Student: The starting design is an antibody Fv against a Rhodococcus RelE/ParE family toxin, from a type II toxin-antitoxin system.

Target: MIESFADKETERVFHRQFSKKLPQDIQRIARRRLLLVDAATDINDLRVPPGNRLEKLAGDRAGQYSVRINDQYRICFTWRTTAAYNVEITDYH

Starting design: VH: QVQLVQSGAEVKKPGASVKVSCKASGYTYEGTRIHWVRQAPGQGLEWMGYISSSGSLIEYNQKFKDRVTMTRDTSTSTVYMELSSLRSEDTAVYYCARLGQNGKLADYWGQGTLVTVSS VL: DVVMTQSPLSLPVTLGQPASISCRSSQSLLDFLFYGVLHWFQQRPGQSPRRLIYKISNRDSGVPDRFSGSGSGTDFTLKISRVEAEDVGVYYCSQMLGQRITFGGGTKVEIK

Predicted structure:
């Protein structure tokens, strides 16, 4: 379940509000991924469907997970018990 | 054991405001949302909105968005629902509830708070 | 918002007989089955509601197996195979898409 967002634009997309700062063509798919993150109660729930490409991140984002939106964009977040924190749509190329 | 304990019944005049409290006890409710649901006498359930356990996510039913404010006090594990500009139609029992979207989390409901709005 | 319509509004049932409650959504819920968006609640006289069935057909803990849920798309059903005295109350379907909840109008189950 989502507990917090890292930025207002990600939160807007979750609430079906249009973001002028994010690419228009990703926002529908991004919201569907955010709904999956919100519905999860265990991090492993997000391994399905496989197109999520659930990944534990390293380097500057160590301790975070991501799910894929497309080849350029991901949803990044930290996971604690049953909740996702600091959820953000990230340019991750 | 999880319990949601609400504040006591209130009687209000039209145009006033009411603030109902909901205190969680028994364990942390981190990663959950507290929903507010009201029920007018002899009527069905009506969703008013939710607040997340951190207080960082809040969403209101459009019907109430101009009159409802949901807040929380993390130090006391208490959430508040304030409804302003009360009308006679706002006479209802107000419930707080912990509900899960995907259904894997058990639900818990407060005992309800009767708010009566009369002239 | 998604509107939930229940029928019947009142359902008098002879003790030990089956009961069936219908719920219809104004939009198809088919694309959201992963998200656990359709639930059933029971409210006994003088009590707070409780969740009875989650995600269309899953009974909550402590719910007797005489309760079953089914449906897909826009049409959902709650069945009680043999009504008992403790089943008296009002039953609500709900949808929770994007954590915005809408309830059906309720179905009052009474012993005849």
């Amino acid at each position: 379940m989502i507990e917090s967002f890292a930025d207002k634009e990600t939160e807007r997309v979750f609430h079906r509000q249009f973001s002028k700062k994010l690419p228009q063509d990703i926002q529908r798919i991004a919201r569907r991924r955010l709904l999956l993150v919100d519905a999860a109660t265990d991090i492993n729930d997000l391994r399905v469907p496989p197109g999520n490409r659930l990944e534990k991140l390293a380097g500057d984002r160590a301790g975070q997970y991501s799910v894929r939106i497309n080849d350029q964009y991901r949803i990044c977040f930290t996971w604690r018990t049953t909740a996702a924190y600091n959820v953000e749509i990230t340019d991750y190329h | 054991q999880v319990q949601l304990v609400q504040s006591g019944a209130e009687v209000k005049k039209p145009g006033a405001s009411v603030k109902v409290s909901c205190k969680a006890s028994g364990y942390t409710y981190e990663g959950t949302r507290i929903h507010w649901v009201r029920q007018a006498p002899g009527q069905g359930l009506e969703w008013m909105g939710y607040i997340s356990s951190s207080g960082s996510l809040i969403e209101y039913n459009q019907k109430f968005k101009d009159r409802v404010t949901m807040t929380r006090d993390t130090s006391t594990s208490t959430v508040y629902m304030e409804l302003s500009s009360l009308r006679s139609e706002d006479t209802a029992v107000y419930y707080c509830a912990r509900l899960g979207q995907n259904g894997k989390l058990a639900d818990y409901w407060g005992q309800g708070t009767l708010v009566t709005v009369s002239s | 918002d998604v509107v939930m319509t229940q029928s019947p509004l009142s359902l008098p049932v002879t003790l030990g007989q089956p009961a069936s409650i219908s719920c219809r959504s104004s939009q198809s819920l088919l694309d959201f089955l992963f998200y656990g968006v359709l639930h059933w609640f029971q409210q006994r006289p003088g009590q707070s509601p409780r969740r009875l069935i989650y995600k269309i057909s899953n009974r909550d803990s402590g719910v007797p197996d005489r309760f079953s849920g089914s449906g897909s798309g826009t049409d959902f059903t709650l069945k009680i195979s043999r009504v008992e005295a403790e089943d008296v109350g009002v039953y609500y379907c709900s949808q929770m898409l994007g954590q915005r909840i809408t309830f059906g109008g309720g179905t009052k189950v009474e012993i005849k």

How does it sit?

Tutor: All structures and outcomes here are computed predictions, with no binding measured. Numbering is sequential along each chain; H: and L: mark the binder's heavy and light chains, and target residues have no prefix.

The first two heavy-chain loops grip the target's N-terminus, with hydrogen bonds converging on E3. H:R33 forms a salt bridge with D38, and L:Y35 rests against L36 and A39.

Student: What happens with S to H at position H:53 and E to D at position H:59?

Tutor: H:S53 hydrogen-bonds to E3, and H:E59 lies against H15. The pair ranks better and is kept. H:H53 only grazes E3, while H:D59 adds a hydrogen bond to H15. The shorter acid may fit better, though neither change is tested alone.

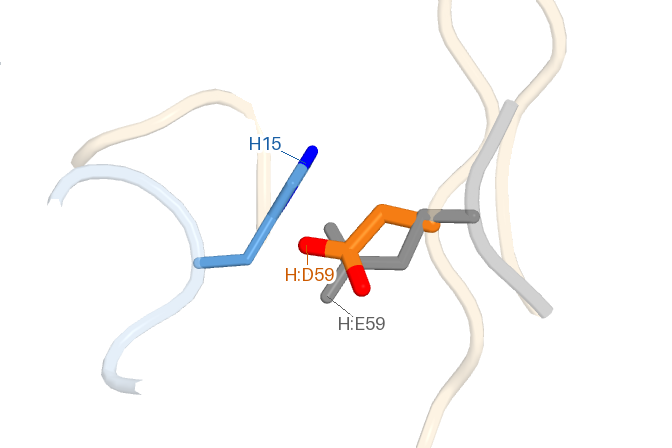
E to D at position H:59 beside H15, with the old side chain gray, the new orange and target residues blue. Dashes in these pictures mark polar contacts in a single prediction; the text counts only contacts that most of the models share.

Student: And Y to V at position H:50?

Tutor: H:Y50 brushes F14 and H15. Predicted affinity decreases against the best design so far, so tyrosine stays. Valine reaches neither, suggesting that the ring fills useful space.

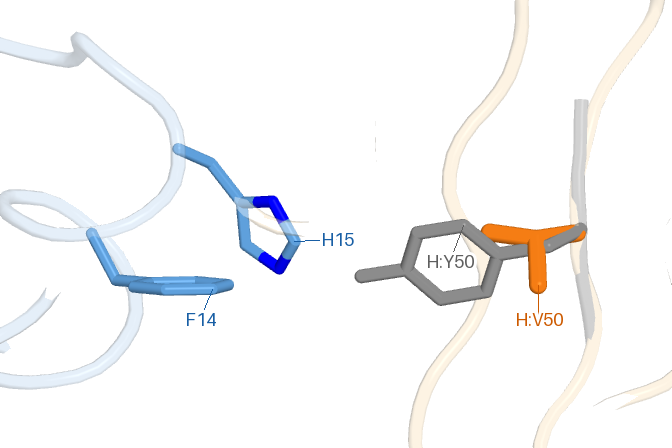
Y to V at position H:50, with F14 and H15.

Student: What about R to E at position L:100?

Tutor: L:R100 lies against the similarly charged R16. The reversal ranks worse and is dropped. Glutamate forms a salt bridge with R16, but L:D1 loses its own and H:D59 loses its H15 bond, possibly outweighing the gain.

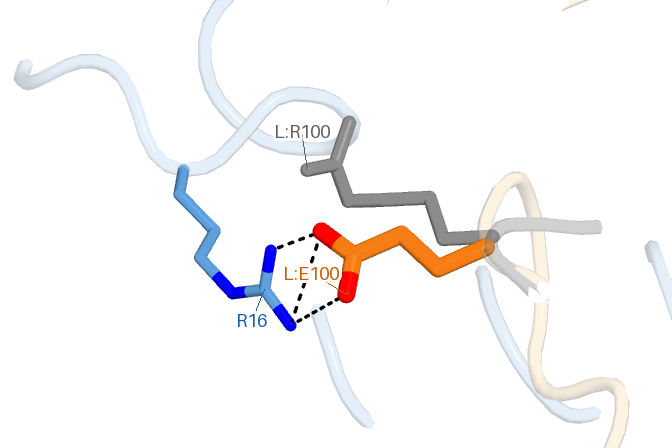
R to E at position L:100, with R16.

Student: L to F at position H:105, with Y to V at position L:35?

Tutor: H:L105 has no lasting contact, while L:Y35 touches residues from L36 to V48. The ranking hardly moves, and neither change is kept. H:F105 meets M1, T41 and T82, while L:V35 loses contact, so gain and loss may cancel.

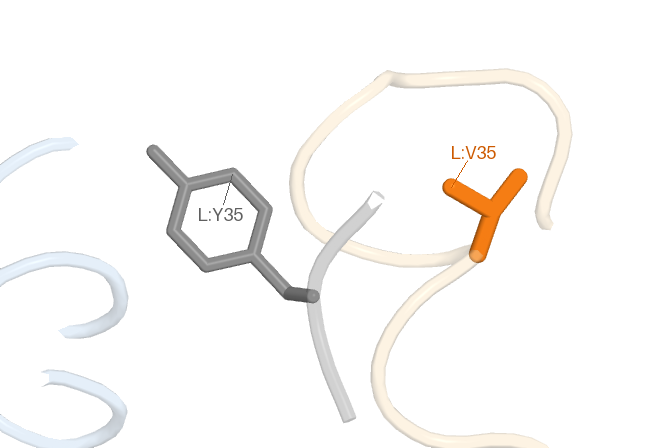
Y to V at position L:35, with no target residue near enough to draw.

Student: How about G to R at position H:31 and L to A at position H:57?

Tutor: The H:G31 backbone bonds to E3, and H:L57 covers I2, E3 and F5. This round is predicted to weaken binding greatly and is discarded. Arginine sits near R80 and alanine retains only F5, suggesting charge repulsion plus lost packing.

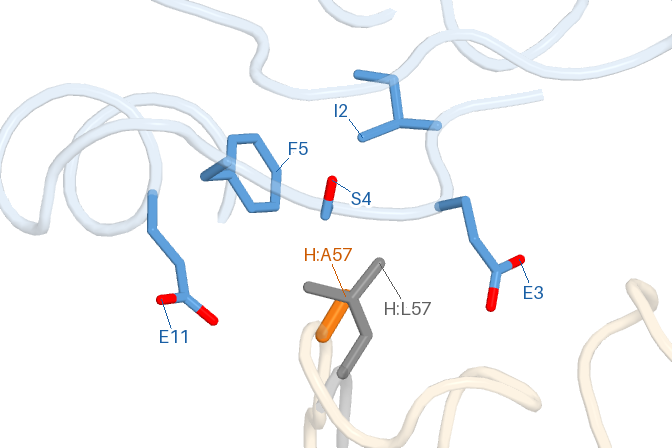
L to A at position H:57, with I2, E3 and F5.

Student: What does R to W at position H:33 do?

Tutor: H:R33 touches M1, bonds to the I2 backbone and pairs with D38. Replacing it is expected to hurt, so it stays. Tryptophan finds no stable contact, and new bonds from H:Q101 and L:Q99 to D38 apparently cannot compensate.

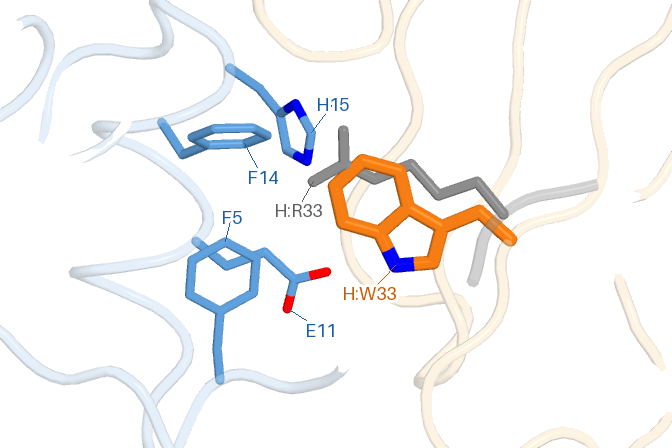
R to W at position H:33, with F5, E11, F14 and H15.

Student: E to I at position H:30, G to Y at position H:31 and I to V at position H:58?

Tutor: H:E30 pairs with R80 and bonds to T81, T82 and Y85; H:G31 bonds to E3, and H:I58 skims H15. The trio ranks worse and is dropped. Of the new residues, only tyrosine makes contact, at T81. Losing the polar network probably contributes.

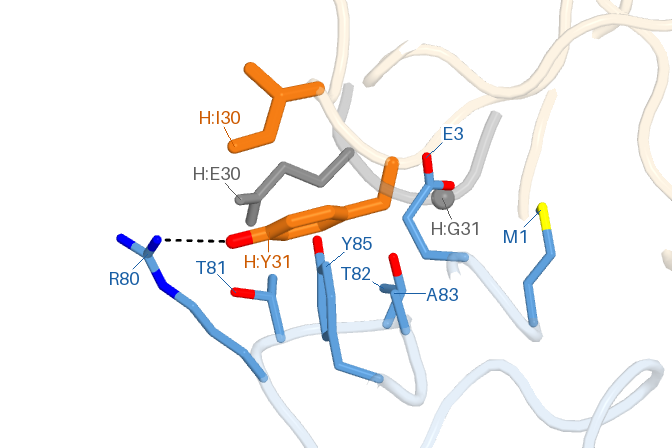
E to I at position H:30 and G to Y at position H:31, with E3, R80, T81 and Y85.

Student: And G to K at position L:98?

Tutor: L:G98 lightly touches F14, L35 and D38. Lysine is predicted to diminish binding and is left out. It presses against R16, probably meeting repulsion, and H:D59 loses its H15 bond.

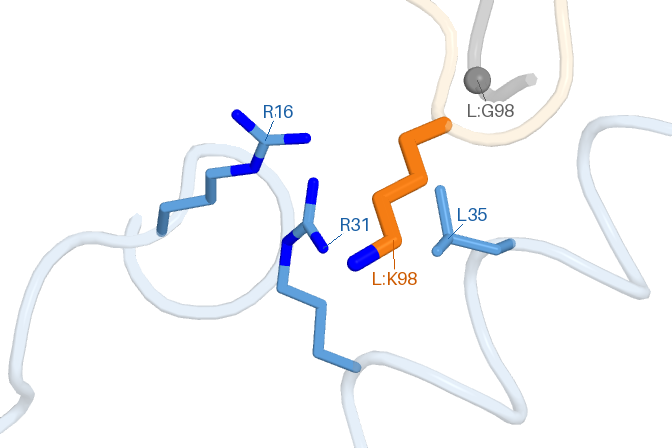
G to K at position L:98, with R16, R31 and L35.

Student: What of Q to P at position H:101, L to F at position H:105 and G to A at position L:98?

Tutor: H:Q101 rests on A39, H:L105 holds nothing, and L:G98 makes only glancing contacts. Predicted affinity increases, and all three join the best design so far. Proline contacts M1, A39 and T41, phenylalanine meets M1, T41 and T82, and alanine remains peripheral. Added packing may explain this, but no single change can take the credit.

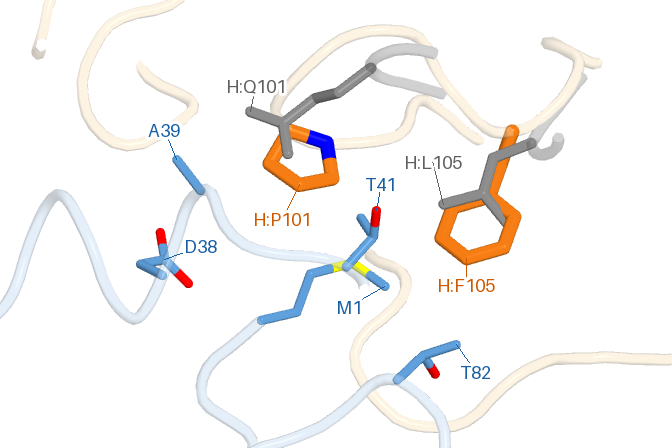
Q to P at position H:101 and L to F at position H:105, with M1, A39, T41 and T82.

Student: Then G to S at position H:31, P to I at position H:101 and F to V at position H:105?

Tutor: H:G31 bonds to E3, while H:P101 and H:F105 share M1 and T41. The combination ranks worse and is set aside. Serine merely brushes E3, isoleucine keeps only A39, and valine disengages, plausibly loosening both patches.

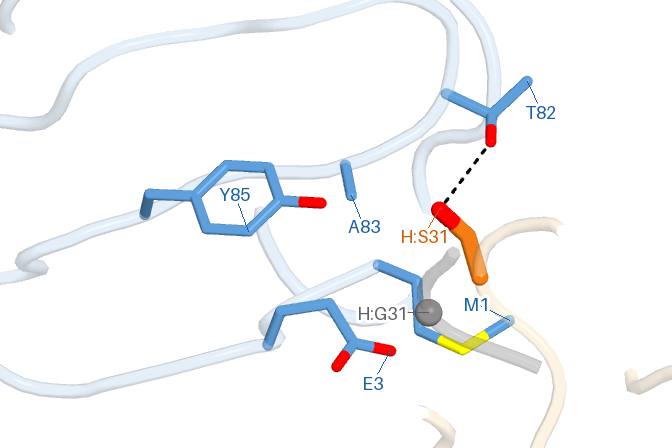
G to S at position H:31, with M1, E3, T82 and Y85.

Student: L to N at position H:57, D to N at position H:59 and D to R at position L:31?

Tutor: H:L57 covers I2 and F5, H:D59 touches H15, and L:D31 pairs with R32. Together the changes are expected to hurt, so none stays. H:N57 bonds to the I2 backbone and retains F5, and H:N59 retains H15, but L:R31 loses contact. The missing salt bridge or reduced hydrophobic packing could be responsible.

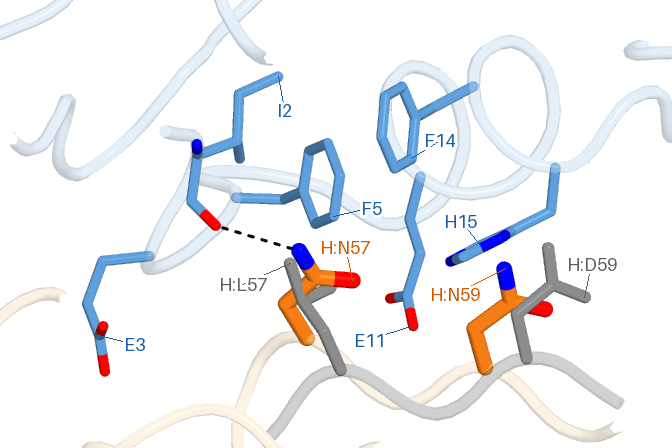
L to N at position H:57 and D to N at position H:59, with I2, F5 and H15.

Student: How do R to T at position H:33 and N to T at position H:102 fare?

Tutor: H:R33 holds I2 and D38, and H:N102 bonds to the A39 backbone. They are predicted to weaken binding and are dropped. The binder shifts, with H:T33 bonding to E3 and H:T102 touching T41, while H:E30 and H:G31 lose bonds. The arginine may help set the orientation.

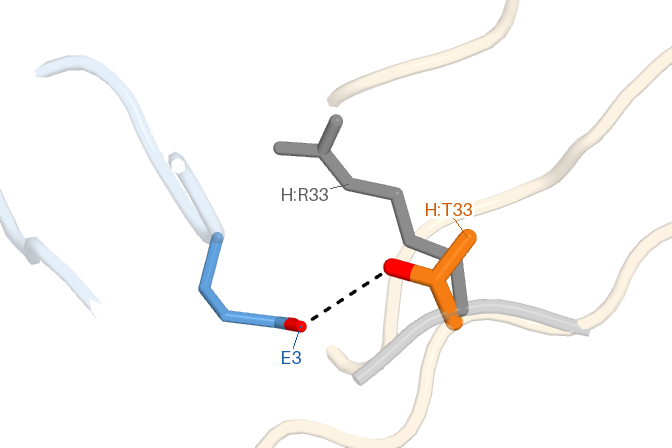
R to T at position H:33, with E3.

Student: What about Y to V at position L:35 alone?

Tutor: In the best design so far, L:Y35 no longer has a stable contact. Predicted affinity is essentially unchanged, and tyrosine stays. Valine meets the target's L35 and L36, apparently with no net benefit.

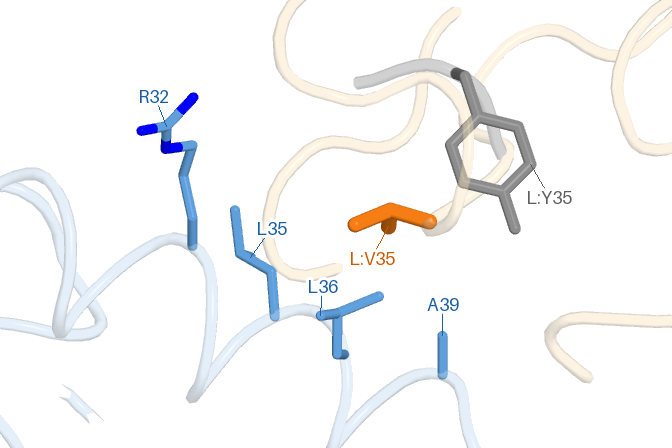
Y to V at position L:35, with target residues R32, L35, L36 and A39.

Student: D to G at position H:59 and F to Y at position L:32?

Tutor: H:D59 leans on H15, while L:F32 has no regular partner. This round ranks about level and is not kept. Neither new residue engages the target, suggesting that this H15 contact is dispensable.

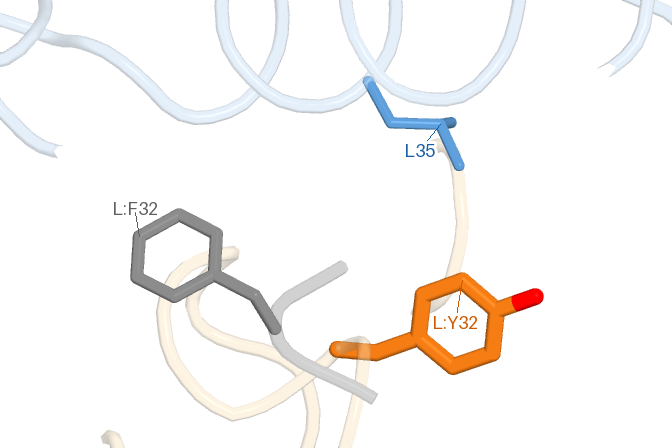
F to Y at position L:32, with target residue L35.

Student: And G to K at position H:31, S to G at position H:52 and D to H at position H:59?

Tutor: H:G31 bonds to E3, H:S52 grazes it, and H:D59 touches H15. Predicted affinity decreases sharply, and all are discarded. Glycine and histidine roughly preserve their predecessors' contacts, but lysine loses the E3 bond, and H:E30 and H:S54 also lose bonds. Disruption around E3 seems the likely cause.

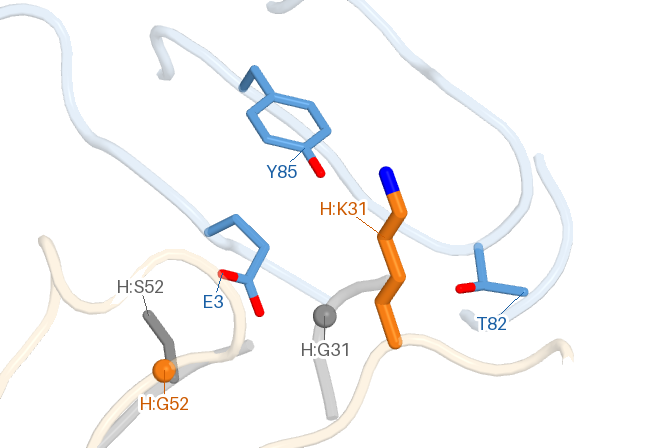
G to K at position H:31 and S to G at position H:52, with E3, T82 and Y85.

Student: What follows from D to E at position L:31?

Tutor: L:D31 forms a salt bridge with R32. The ranking holds steady, so aspartate remains. Glutamate makes the same bridge, suggesting that either length serves.

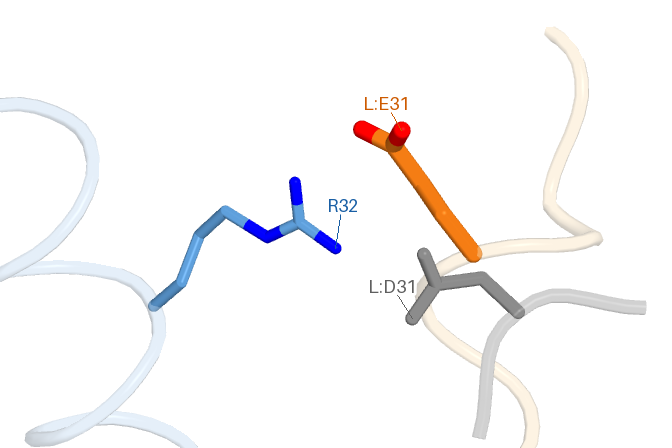
D to E at position L:31, with R32.

Student: And T to S at position H:32?

Tutor: H:T32 sits against M1. The change is predicted to boost binding and is kept. Serine only skims E3, but H:Y29 now meets M1, H:E30 lies against Y85, and H:D59 regains its H15 bond. Removing a methyl group may let the loop settle.

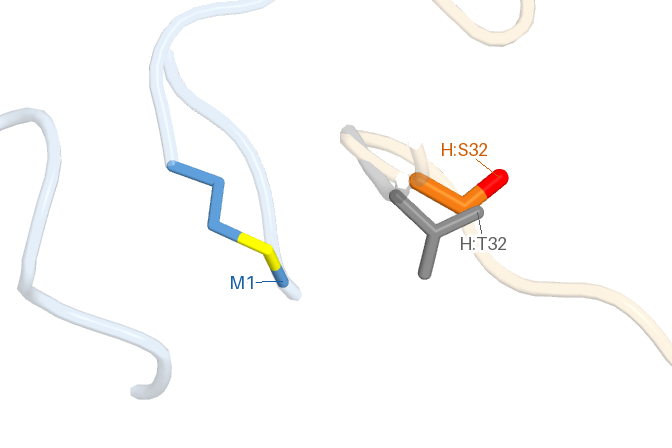
T to S at position H:32, with M1.

Student: H to N at position H:53, L to K at position H:57 and L to P at position L:97?

Tutor: The H:H53 backbone bonds to E3, H:L57 covers I2 and F5, and L:L97 touches the target's L35. This ranks far worse and is rejected. The binder shifts, asparagine and proline lose contact, and lysine scarcely reaches I2 and E3. Losing hydrophobic support on both chains may be the cause.

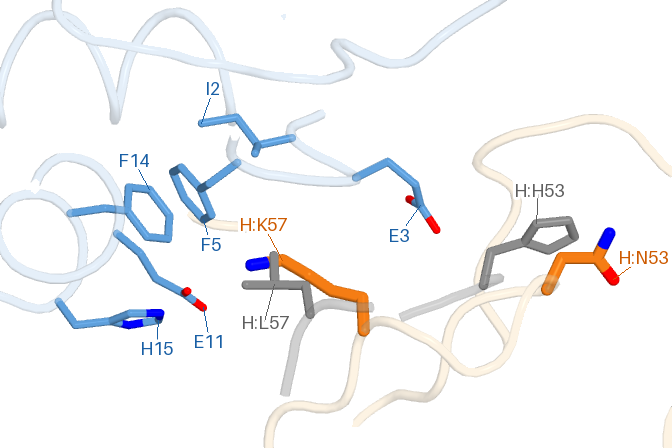
H to N at position H:53 and L to K at position H:57, with I2, E3 and F5.

Student: Which design is best overall?

Tutor: The one carrying H:S32, H:H53, H:D59, H:P101, H:F105 and L:A98. It ranks far better than the start, with a confidently predicted interface.

Final design: VH: QVQLVQSGAEVKKPGASVKVSCKASGYTYEGSRIHWVRQAPGQGLEWMGYISHSGSLIDYNQKFKDRVTMTRDTSTSTVYMELSSLRSEDTAVYYCARLGPNGKFADYWGQGTLVTVSS VL: DVVMTQSPLSLPVTLGQPASISCRSSQSLLDFLFYGVLHWFQQRPGQSPRRLIYKISNRDSGVPDRFSGSGSGTDFTLKISRVEAEDVGVYYCSQMLAQRITFGGGTKVEIK

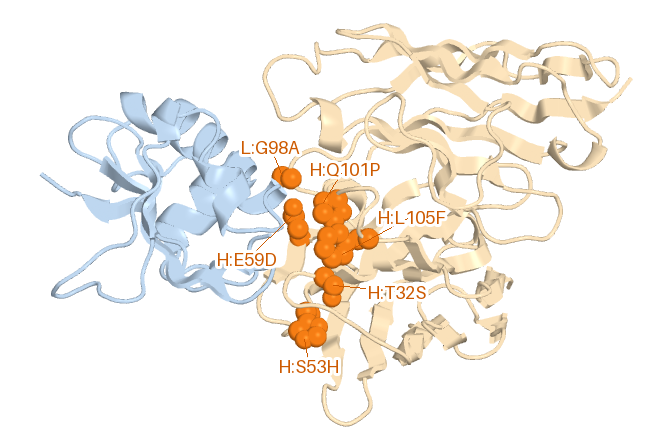
The final complex, with the target pale blue, the binder pale orange and side chains that differ from the start as orange spheres.

Student: So what does this target want?

Tutor: The predictions favor hydrogen bonds around E3, from the backbones of H:G31 and H:H53 and from serines at H:52, H:54 and H:56, with a small serine at H:32. They favor an acid at H:30 facing R80 and arginine at H:33 facing D38. Nonpolar side chains complete the fit: H:L57 on I2 and F5, H:P101 on M1, H:F105 on T41 and T82, and L:L97 on the target's L35.

They disfavor replacing H:R33, shrinking H:Y50 to valine, lysine at L:98, and glutamate at L:100 despite its salt bridge. Every round replacing H:G31 or H:L57 also ranks worse, though always alongside other changes, so keeping both is the cautious choice.